# Reading the interface of a minibinder for dUTP diphosphatase

The binder covers a mostly helical surface of dUTP diphosphatase from Eubacteriales, together with neighboring loop residues. This patch mixes acidic side chains with tyrosines, lysines and aliphatic groups.

Target sequence: MNLERLYEFQKKLDVEIKDKLTDNEKSLLPKKLLAFQAKIGELATETQCFKFWLPKKSPVKRRVLEKYIECLYLVLSIGVEKNYTEIEFALKEVEYNLTEQFLNLYIDMNDFMVYSSKDSYITLMEDLLSLSVTLGFSEDDIIENSKEFYSA

Starting minibinder, 75 residues: MKGLEPFLGNPDLALVVAMAVVGGLGSEDPEAVFGEVRRYIEDRFPGDEEIEDQAFAALRAARRYVRAQRWKALD

In silico complex, binder last:
């Protein structure tokens, strides 16, 4: 999957955000990582995947997509900050269920926090993209709805 | 093993797969094994970015396989 256009939009947005900041911050990476950790939890909640104590309830697909794009936004921004943007990601089917995919994403985020390497970034993004397949979103769903997000 | 087959024809990549799969399935902490394999890759292929990228792709594929097997073992 080629995310070049999304990275281009993200670069412009990140410049605008930095220009409006008055703080003497050297990096937003810790804040982005914490925000991503929180947003993954919000997405998992919206999918209903872990609510074993409640009656089954179908997720609202549009809200799931909105929460997914918020997660994607943060990983794109992390990539821009680290200059990990010229990458063609493999979109792979996975053999784990939705709950396991969410747990793997927390593992991937922690791995990236420790190593901050290109490989740990690719792992995180590829697992996030594989999650979109499990959630039933096409590449077009993600790209077109992400462009709308940036237009706001 | 379908996700692993592209890497088995190159001895260097096949070794990466073997280290990650055998080590990962045999470990109580497979993520630590993957960290060790990452360091091996970084030390083994300095200055050859193309083979290094392929080795990391092999590691990612092996990691996906190991994680899937470990989740199945919890069933």
């Amino acid at each position: 999957m080629n995310l070049e256009r999304l990275y281009e939009f993200q670069k412009k947005l990140d410049v605008e955000i930095k220009d409006k900041l008055t703080d003497n911050e050297k990096s937003l990476l810790p804040k982005k990582l914490l925000a991503f950790q929180a947003k993954i939890g919000e997405l998992a909640t919206e999918t209903q995947c872990f609510k074993f104590w409640l009656p089954k309830k179908s997720p609202v697909k549009r809200r799931v997509l909105e929460k997914y794009i918020e997660c994607l936004y943060l990983v794109l921004s992390i990539g821009v900050e680290k200059n990990y943007t010229e990458i063609e990601f493999a979109l792979k089917e996975v053999e784990y269920n939705l709950t396991e995919q969410f747990l793997n994403l927390y593992i991937d985020m922690n791995d990236f926090m420790v190593y901050s390497s290109k490989d740990s970034y690719i792992t995180l993004m590829e697992d996030l993209l594989s999650l979109s397949v499990t959630l039933g979103f096409s590449e077009d769903d993600i790209i077109e709805n992400s462009k709308e997000f940036y237009s706001a | 093993m379908k996700g692993l087959e592209p890497f088995l024809g190159n001895p260097d990549l096949a070794l990466v797969v073997a280290m990650a799969v055998v080590g990962g399935l045999g470990s109580e902490d497979p993520e630590a094994v993957f960290g060790e394999v990452r360091r091996y890759i970084e030390d083994r292929f300095p200055g050859d970015e193309e083979i290094e990228d392929q080795a990391f792709a092999a590691l990612r594929a092996a990691r996906r396989y190991v994680r899937a097997q470990r989740w199945k073992a919890l069933d």

Every structure here is computed, and every effect comes from comparing predicted interfaces rather than from measurement.

## Design 1: E to P at position 28, G to D at position 47

Problem: Neither of these binder loop residues has a lasting contact with the target. What do a rigid proline and a new aspartate do?

Solution: The pair is predicted to be neutral. Both new residues also stay clear of the target, and the starting design remains the current lead, on which the next design is built.

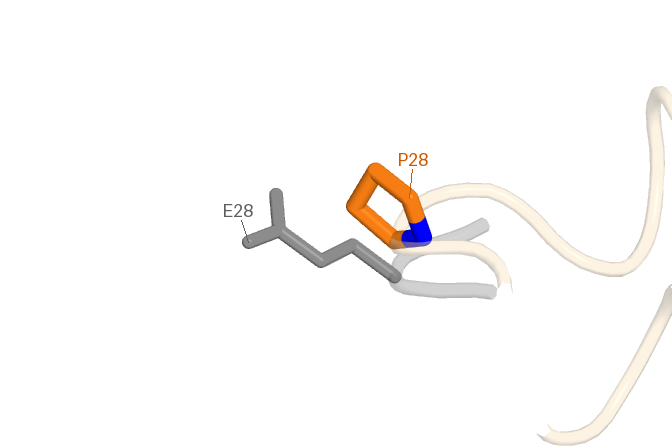
E to P at position 28, with no target residue nearby; close-ups show old side chains in gray, new ones in orange and target residues in blue. Here and below, any dashes link polar atoms that lie close in one sampled model; a bond that most other predictions lack is treated as absent in the text.

## Design 2: E to H at position 31, R to K at position 64

Problem: Binder E31, on helix 2, rests against target I107, while R64, on helix 3, forms a salt bridge with target E126. Can histidine and lysine stand in?

Solution: The substitutions are predicted to be strongly deleterious. No reliable binding arrangement emerges, although lysine keeps the positive charge, and neither change can be singled out.

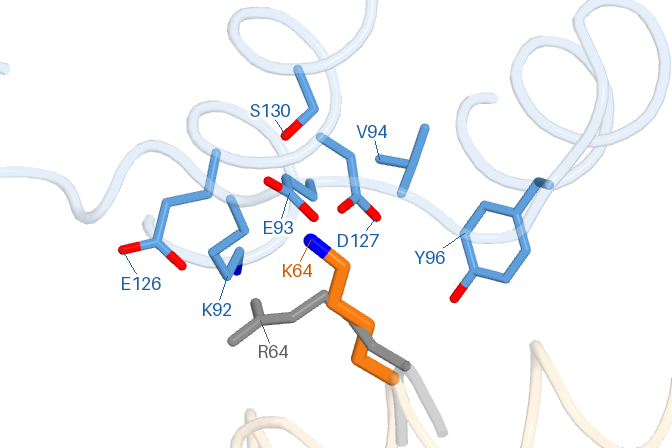
R to K at position 64, near target K92, Y96 and E126.

## Design 3: V to I at position 22, E to P at 28, R to E at 38, G to D at 47

Problem: Of these, only binder R38 engages the target, pairing with its D111 and D119 and leaning on its Y115. What follows when that charge is reversed?

Solution: The predicted effect is deleterious, and the binder's placement becomes uncertain. Repulsion from the target's aspartates may contribute in this setting.

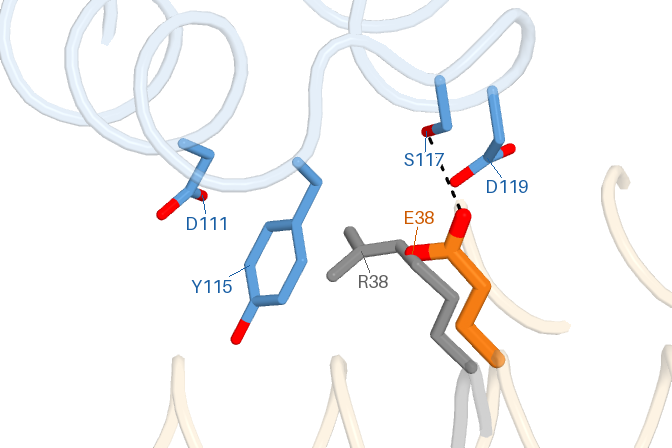
R to E at position 38, near target D111, Y115 and D119.

## Design 4: R to L at position 64, R to N at 67, A to Y at 68

Problem: Binder R64 pairs with target E126. Binder R67 bridges to target D108 and D127 and lies against target I107 and Y96, which binder A68 also touches. Can uncharged side chains serve here?

Solution: This set is predicted to be strongly deleterious, leaving no dependable complex. Asparagine lacks the reach and charge of R67, a plausible cause.

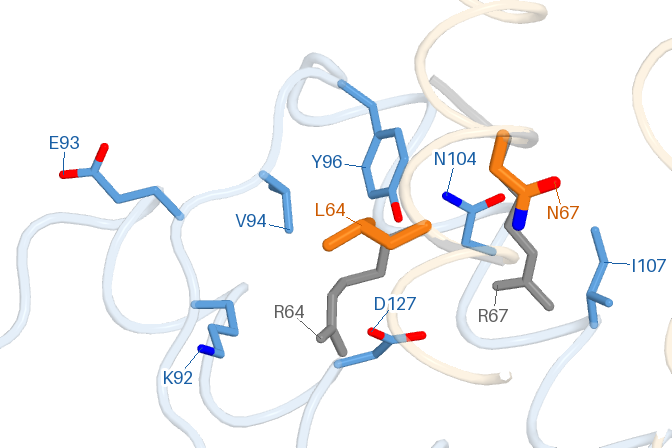
R to N at position 67 and R to L at 64, overlaid on the earlier pose near target Y96, I107 and D127.

## Design 5: E to S at position 31, R to K at 38, R to D at 63, R to E at 64

Problem: Binder R63 pairs with target D119 and hydrogen-bonds to target T123. Binder R38 and R64 also meet acids, while E31 touches target I107. How does a more acidic helix 3 fare?

Solution: A strongly deleterious effect is predicted, with no settled position for the binder. The new carboxylates probably repel the acids that the arginines attract.

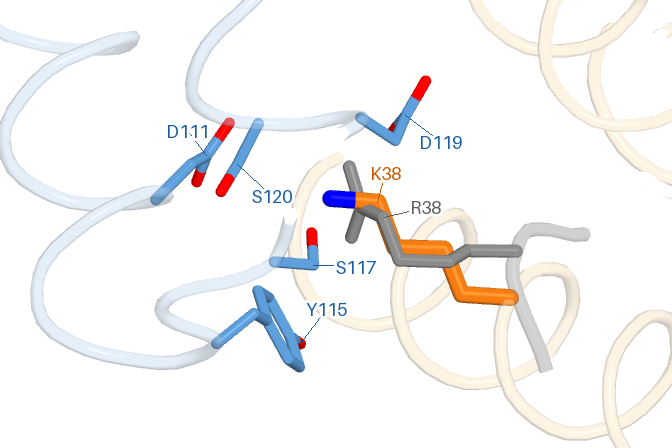
R to K at position 38, near target D111, Y115 and D119.

## Design 6: E to P at position 28, P to A at 46, I to L at 51

Problem: Binder E28 and P46 lie in loops and I51 in helix 3, none in regular contact with the target. Does replacing them matter?

Solution: The changes are predicted to be neutral. The replacements make no lasting contacts either, and the starting design is still the current lead.

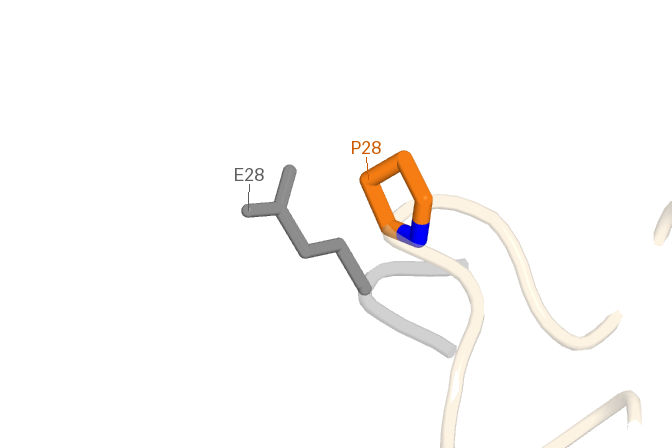
E to P at position 28, with no target residue close enough to draw.

## Design 7: A to E at position 57, A to Q at position 68

Problem: On binder helix 3, A57 has no stable partner and A68 touches target Y96. What do longer, polar side chains bring?

Solution: They are predicted to be beneficial, and this becomes the current lead. Q68 keeps the contact with target Y96, while E57 gains a salt bridge to target K92. That bridge may outweigh the new proximity of binder R64 to the same lysine.

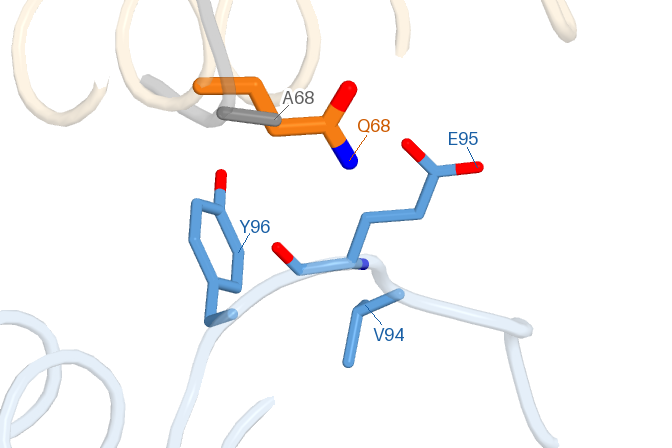
A to Q at position 68, beside target V94, E95 and Y96.

## Design 8: G to D at position 3, E to R at 42, A to V at 61

Problem: Binder E42 hydrogen-bonds to target Y115, whereas G3 and A61 have no regular partners. What happens when all three grow?

Solution: The result is predicted to be deleterious. R42 loses target Y115, V61 only grazes target K92, and binder E57 loses its bridge to that lysine. The missing polar contacts may explain the decline.

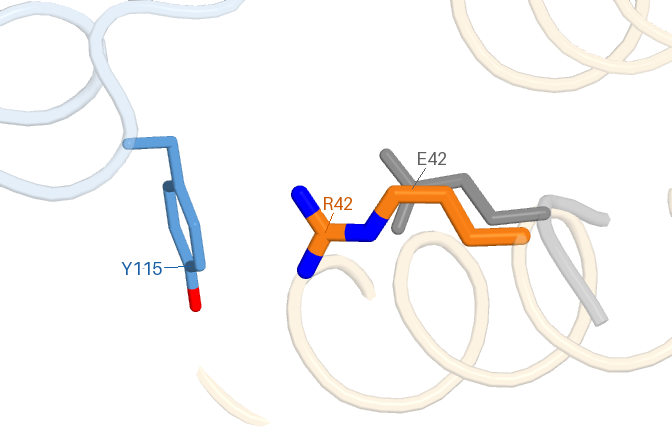
E to R at position 42, near target Y115.

## Design 9: E to S at position 31, R to N at position 64

Problem: Binder E31 touches target I107. Binder R64 pairs with target E126, lies against target K92 and makes a backbone hydrogen bond with target Y96. Do smaller, uncharged residues suit these sites?

Solution: Here they are predicted to be deleterious. S31 hydrogen-bonds with target D111 and Y115, and N64 with target Y96. These bonds may not repay the lost salt bridges from binder R38 to target D111 and from position 64 to target E126.

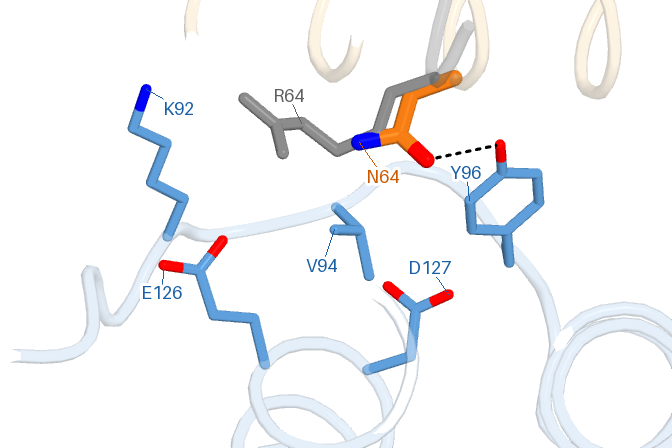
R to N at position 64, near target K92, Y96 and E126.

## Design 10: R to L at position 38, R to E at 67, Q to I at 68

Problem: Binder R38 and R67 both pair with target aspartates, and Q68 rests on target Y96. What comes of two hydrophobic residues and an acid?

Solution: The prediction is strongly deleterious, with no trustworthy docking. E67 would face target D108 and D127, so repulsion is a likely contributor.

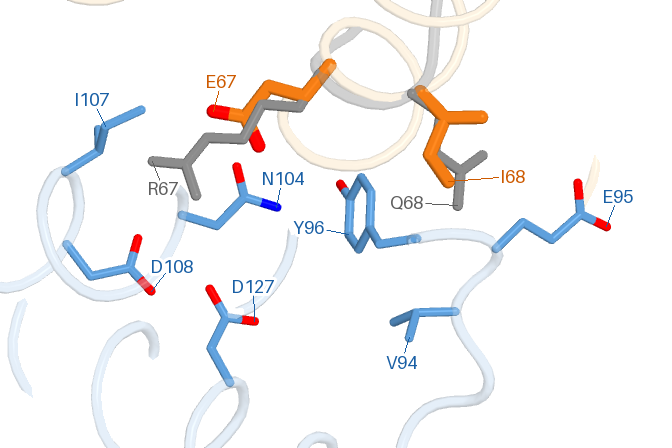
R to E at position 67 and Q to I at 68, overlaid on the earlier pose near target Y96, D108 and D127.

## Design 11: R to E at position 38, R to Q at 39, E to D at 42, I to K at 51

Problem: Binder R38, E42 and, faintly, R39 meet target Y115, and R38 also bridges to target D111 and D119. Binder I51 sits apart. How does this remodelling fare?

Solution: It is predicted to be deleterious. E38 hydrogen-bonds to target S117 but sits near the like-charged target D119, and the other new residues find no partners. Weaker anchoring of helix 2 is a possible reason.

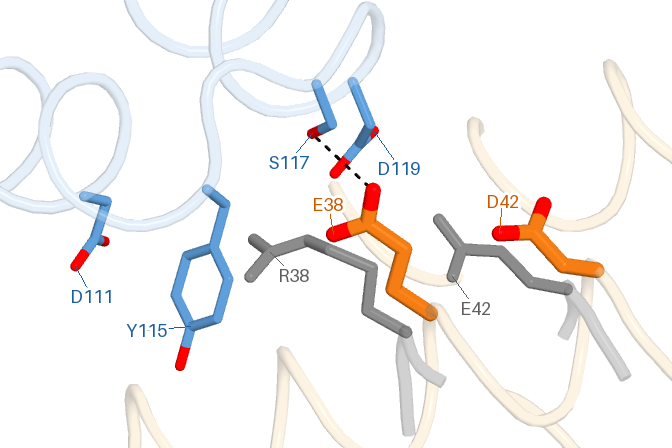
R to E at position 38 and E to D at 42, near target Y115, S117 and D119.

## Design 12: F to G at position 56, R to H at 64, Q to H at 68

Problem: Binder F56 lies against target D119, R64 pairs with target E126, and Q68 touches target Y96. What do a glycine and two histidines change?

Solution: Together they are predicted to be deleterious. H64 hydrogen-bonds to target Y96 and D127, H68 meets target E95 and Y96, and G56 hardly reaches target D119. Losing the salt bridges to target K92 and E126 may outweigh the gains here.

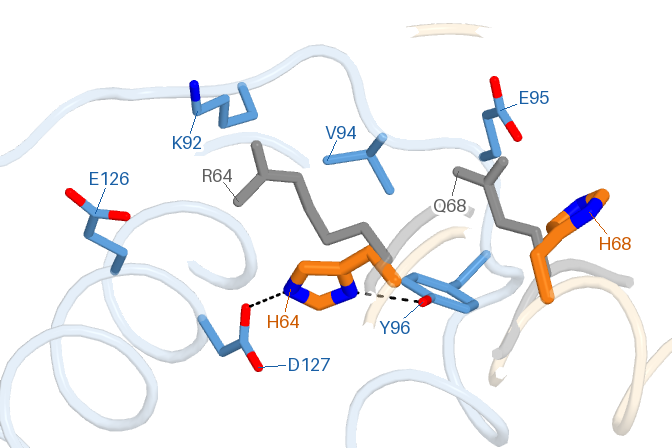
R to H at position 64 and Q to H at 68, near target E95, Y96 and D127.

## Design 13: R to E at position 38, R to N at position 64

Problem: Between them, these binder arginines pair with target D111, D119 and E126. What if only these two change?

Solution: The predicted outcome is deleterious. E38 bonds to target S117 and N64 to target Y96, while binder R67 picks up target D111. However, binder E31 and E38 lie near target acids and E57 loses target K92, which together may tip the balance.

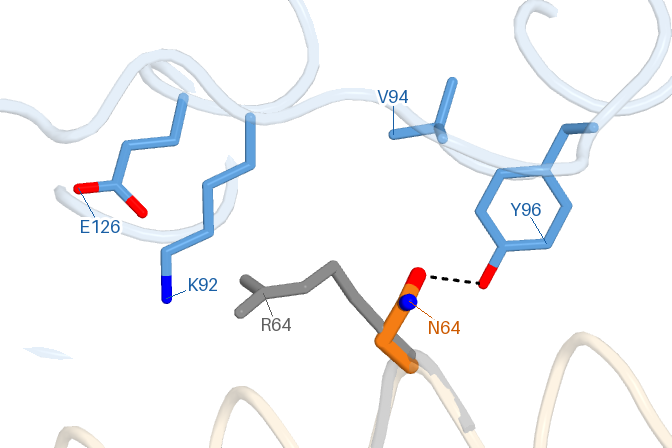
R to N at position 64, beside target K92, V94, Y96 and E126.

## Design 14: F to Y at position 7, G to H at 35, R to E at 38, R to I at 64

Problem: Binder F7 and G35 lack regular partners. Both arginines pair with target acids, though R64 also abuts the positive target K92. What does this combination do?

Solution: It is predicted to be beneficial and becomes the current lead. I64 nestles against target K92, V94 and Y96, H35 lies on target Y115, and Y7 brushes target K92. E38 again bonds to target S117, close to target D119. Added packing and relief of the repulsion at target K92 plausibly offset the lost bridges, though no substitution is isolated.

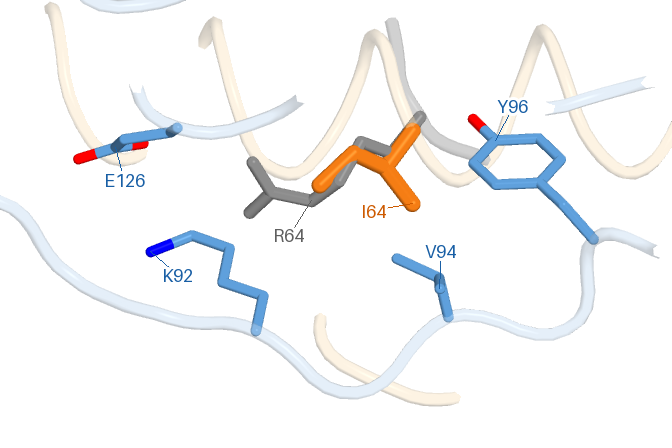
R to I at position 64, beside target K92, V94 and Y96.

## Design 15: K to W at position 2, H to V at 35, Q to M at 68, K to H at 72

Problem: Binder K2 and K72 form salt bridges with target E95, whose backbone hydrogen-bonds with binder Q68. H35 covers target Y115. Can less polar residues take over?

Solution: The exchange is predicted to be strongly deleterious, and the binder cannot be placed reliably. Stripping target E95 of its polar partners may be part of the cause.

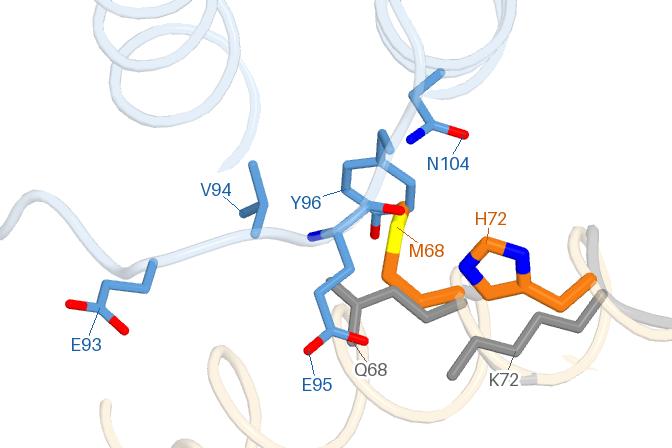
Q to M at position 68 and K to H at 72, overlaid on the earlier pose near target E95 and Y96.

## Design 16: A to W at position 32, R to T at 67, Q to Y at 68

Problem: Binder A32 skims target Y115, R67 bridges to target D108 and D127, and Q68 meets target E95 and Y96. How do two aromatics and a threonine fit?

Solution: They are predicted to be strongly deleterious, giving no convincing complex. Loss of the R67 bridges is a likely factor, and the bulky rings may add crowding.

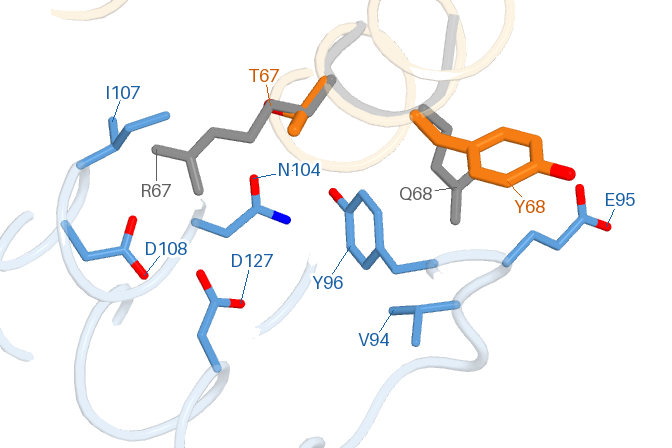
R to T at position 67 and Q to Y at 68, overlaid on the earlier pose near target Y96, D108 and D127.

## Design 17: E to D at position 42, I to N at position 64

Problem: Binder E42 now has no lasting partner, while I64 sits against target K92, V94 and Y96. What follows from shortening one and making the other polar?

Solution: A deleterious effect is predicted. N64 hydrogen-bonds to target Y96, but binder E57 and A61 lose target K92, and Q68 loses its bond to target E95. A looser hold on this target loop, with nothing gained elsewhere, may be responsible.

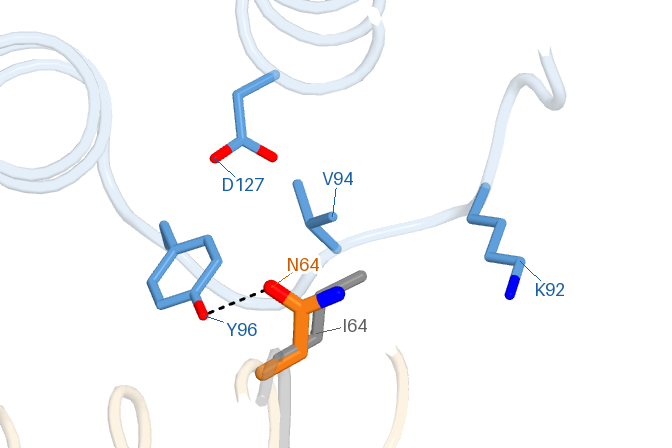
I to N at position 64, near target K92, V94 and Y96.

## Design 18: E to S at position 31, F to G at 56, I to N at 64

Problem: Binder E31 touches target I107 but lies near the like-charged target D111. F56 rests on target D119, and I64 on the loop around target V94. What do serine, glycine and asparagine do together?

Solution: The trio is predicted to be beneficial and becomes the current lead. N64 bonds to and lies against target Y96, with the same losses as in design 17. This time, S31 hydrogen-bonds to target D111, binder R67 bridges to that aspartate too, and binder E38 reaches the backbone of target D119, which G56 scarcely contacts.

Removing the E31 charge and the F56 ring may let these contacts form. Each substitution also appears in an earlier design predicted to be deleterious, so its value seems to depend on its neighbors.

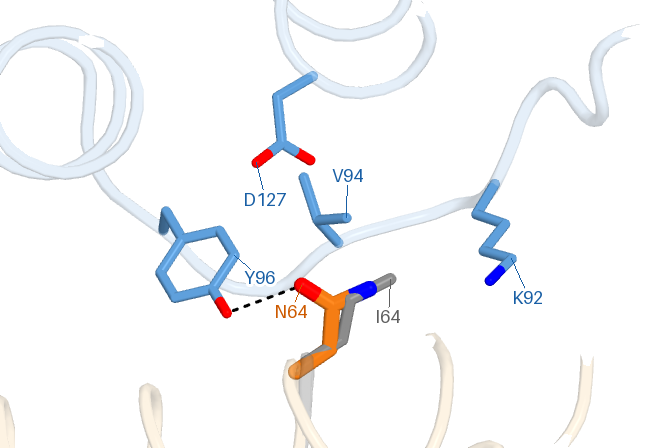
I to N at position 64, beside target K92, V94, Y96 and D127.

## The final design

Design 18 is the best overall, with a predicted interface far better than the starting one. It accumulates the substitutions of designs 7, 14 and 18, ending with asparagine at position 64.

Final sequence: MKGLEPYLGNPDLALVVAMAVVGGLGSEDPSAVFHEVERYIEDRFPGDEEIEDQAGEALRAARNYVRQQRWKALD

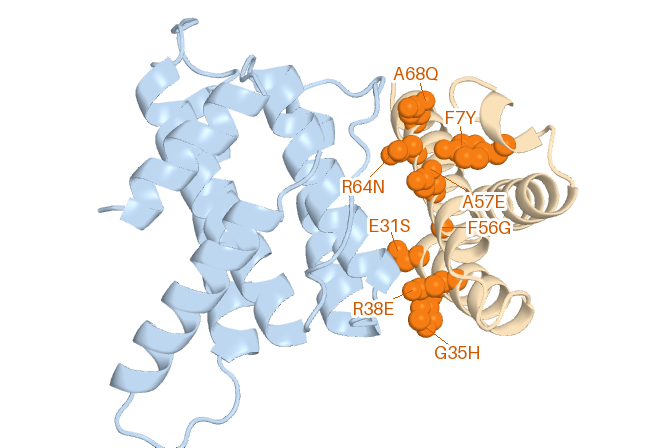
The final complex, with the target pale blue, the binder pale orange and side chains that differ from the start as orange spheres.

## What this target wants

The predictions favor long, positive side chains on binder helix 3: R60 for target D119 and E126, R63 for target D119 and T123, and R67 for target D108, D111 and D127. Binder W71 adds a large aromatic surface against target Y96, E100 and L103. R60 and W71 are never varied, so their roles rest on contacts alone.

Along the target's loop, the favored designs set binder Q68 and either I64 or N64 against target Y96, and keep a lysine near target E95. On helix 2, the preferred combination is a small, polar S31 for target D111, the H35 ring for target Y115, and E38 for target S117. Choices at binder positions 31, 38, 56 and 64 are best judged together.

The predictions disfavor every design that replaces R67, puts acids at binder positions 63 and 64, or removes the polar partners of target E95, although other changes always accompany these. Substitutions confined to positions away from the interface are predicted to make little difference.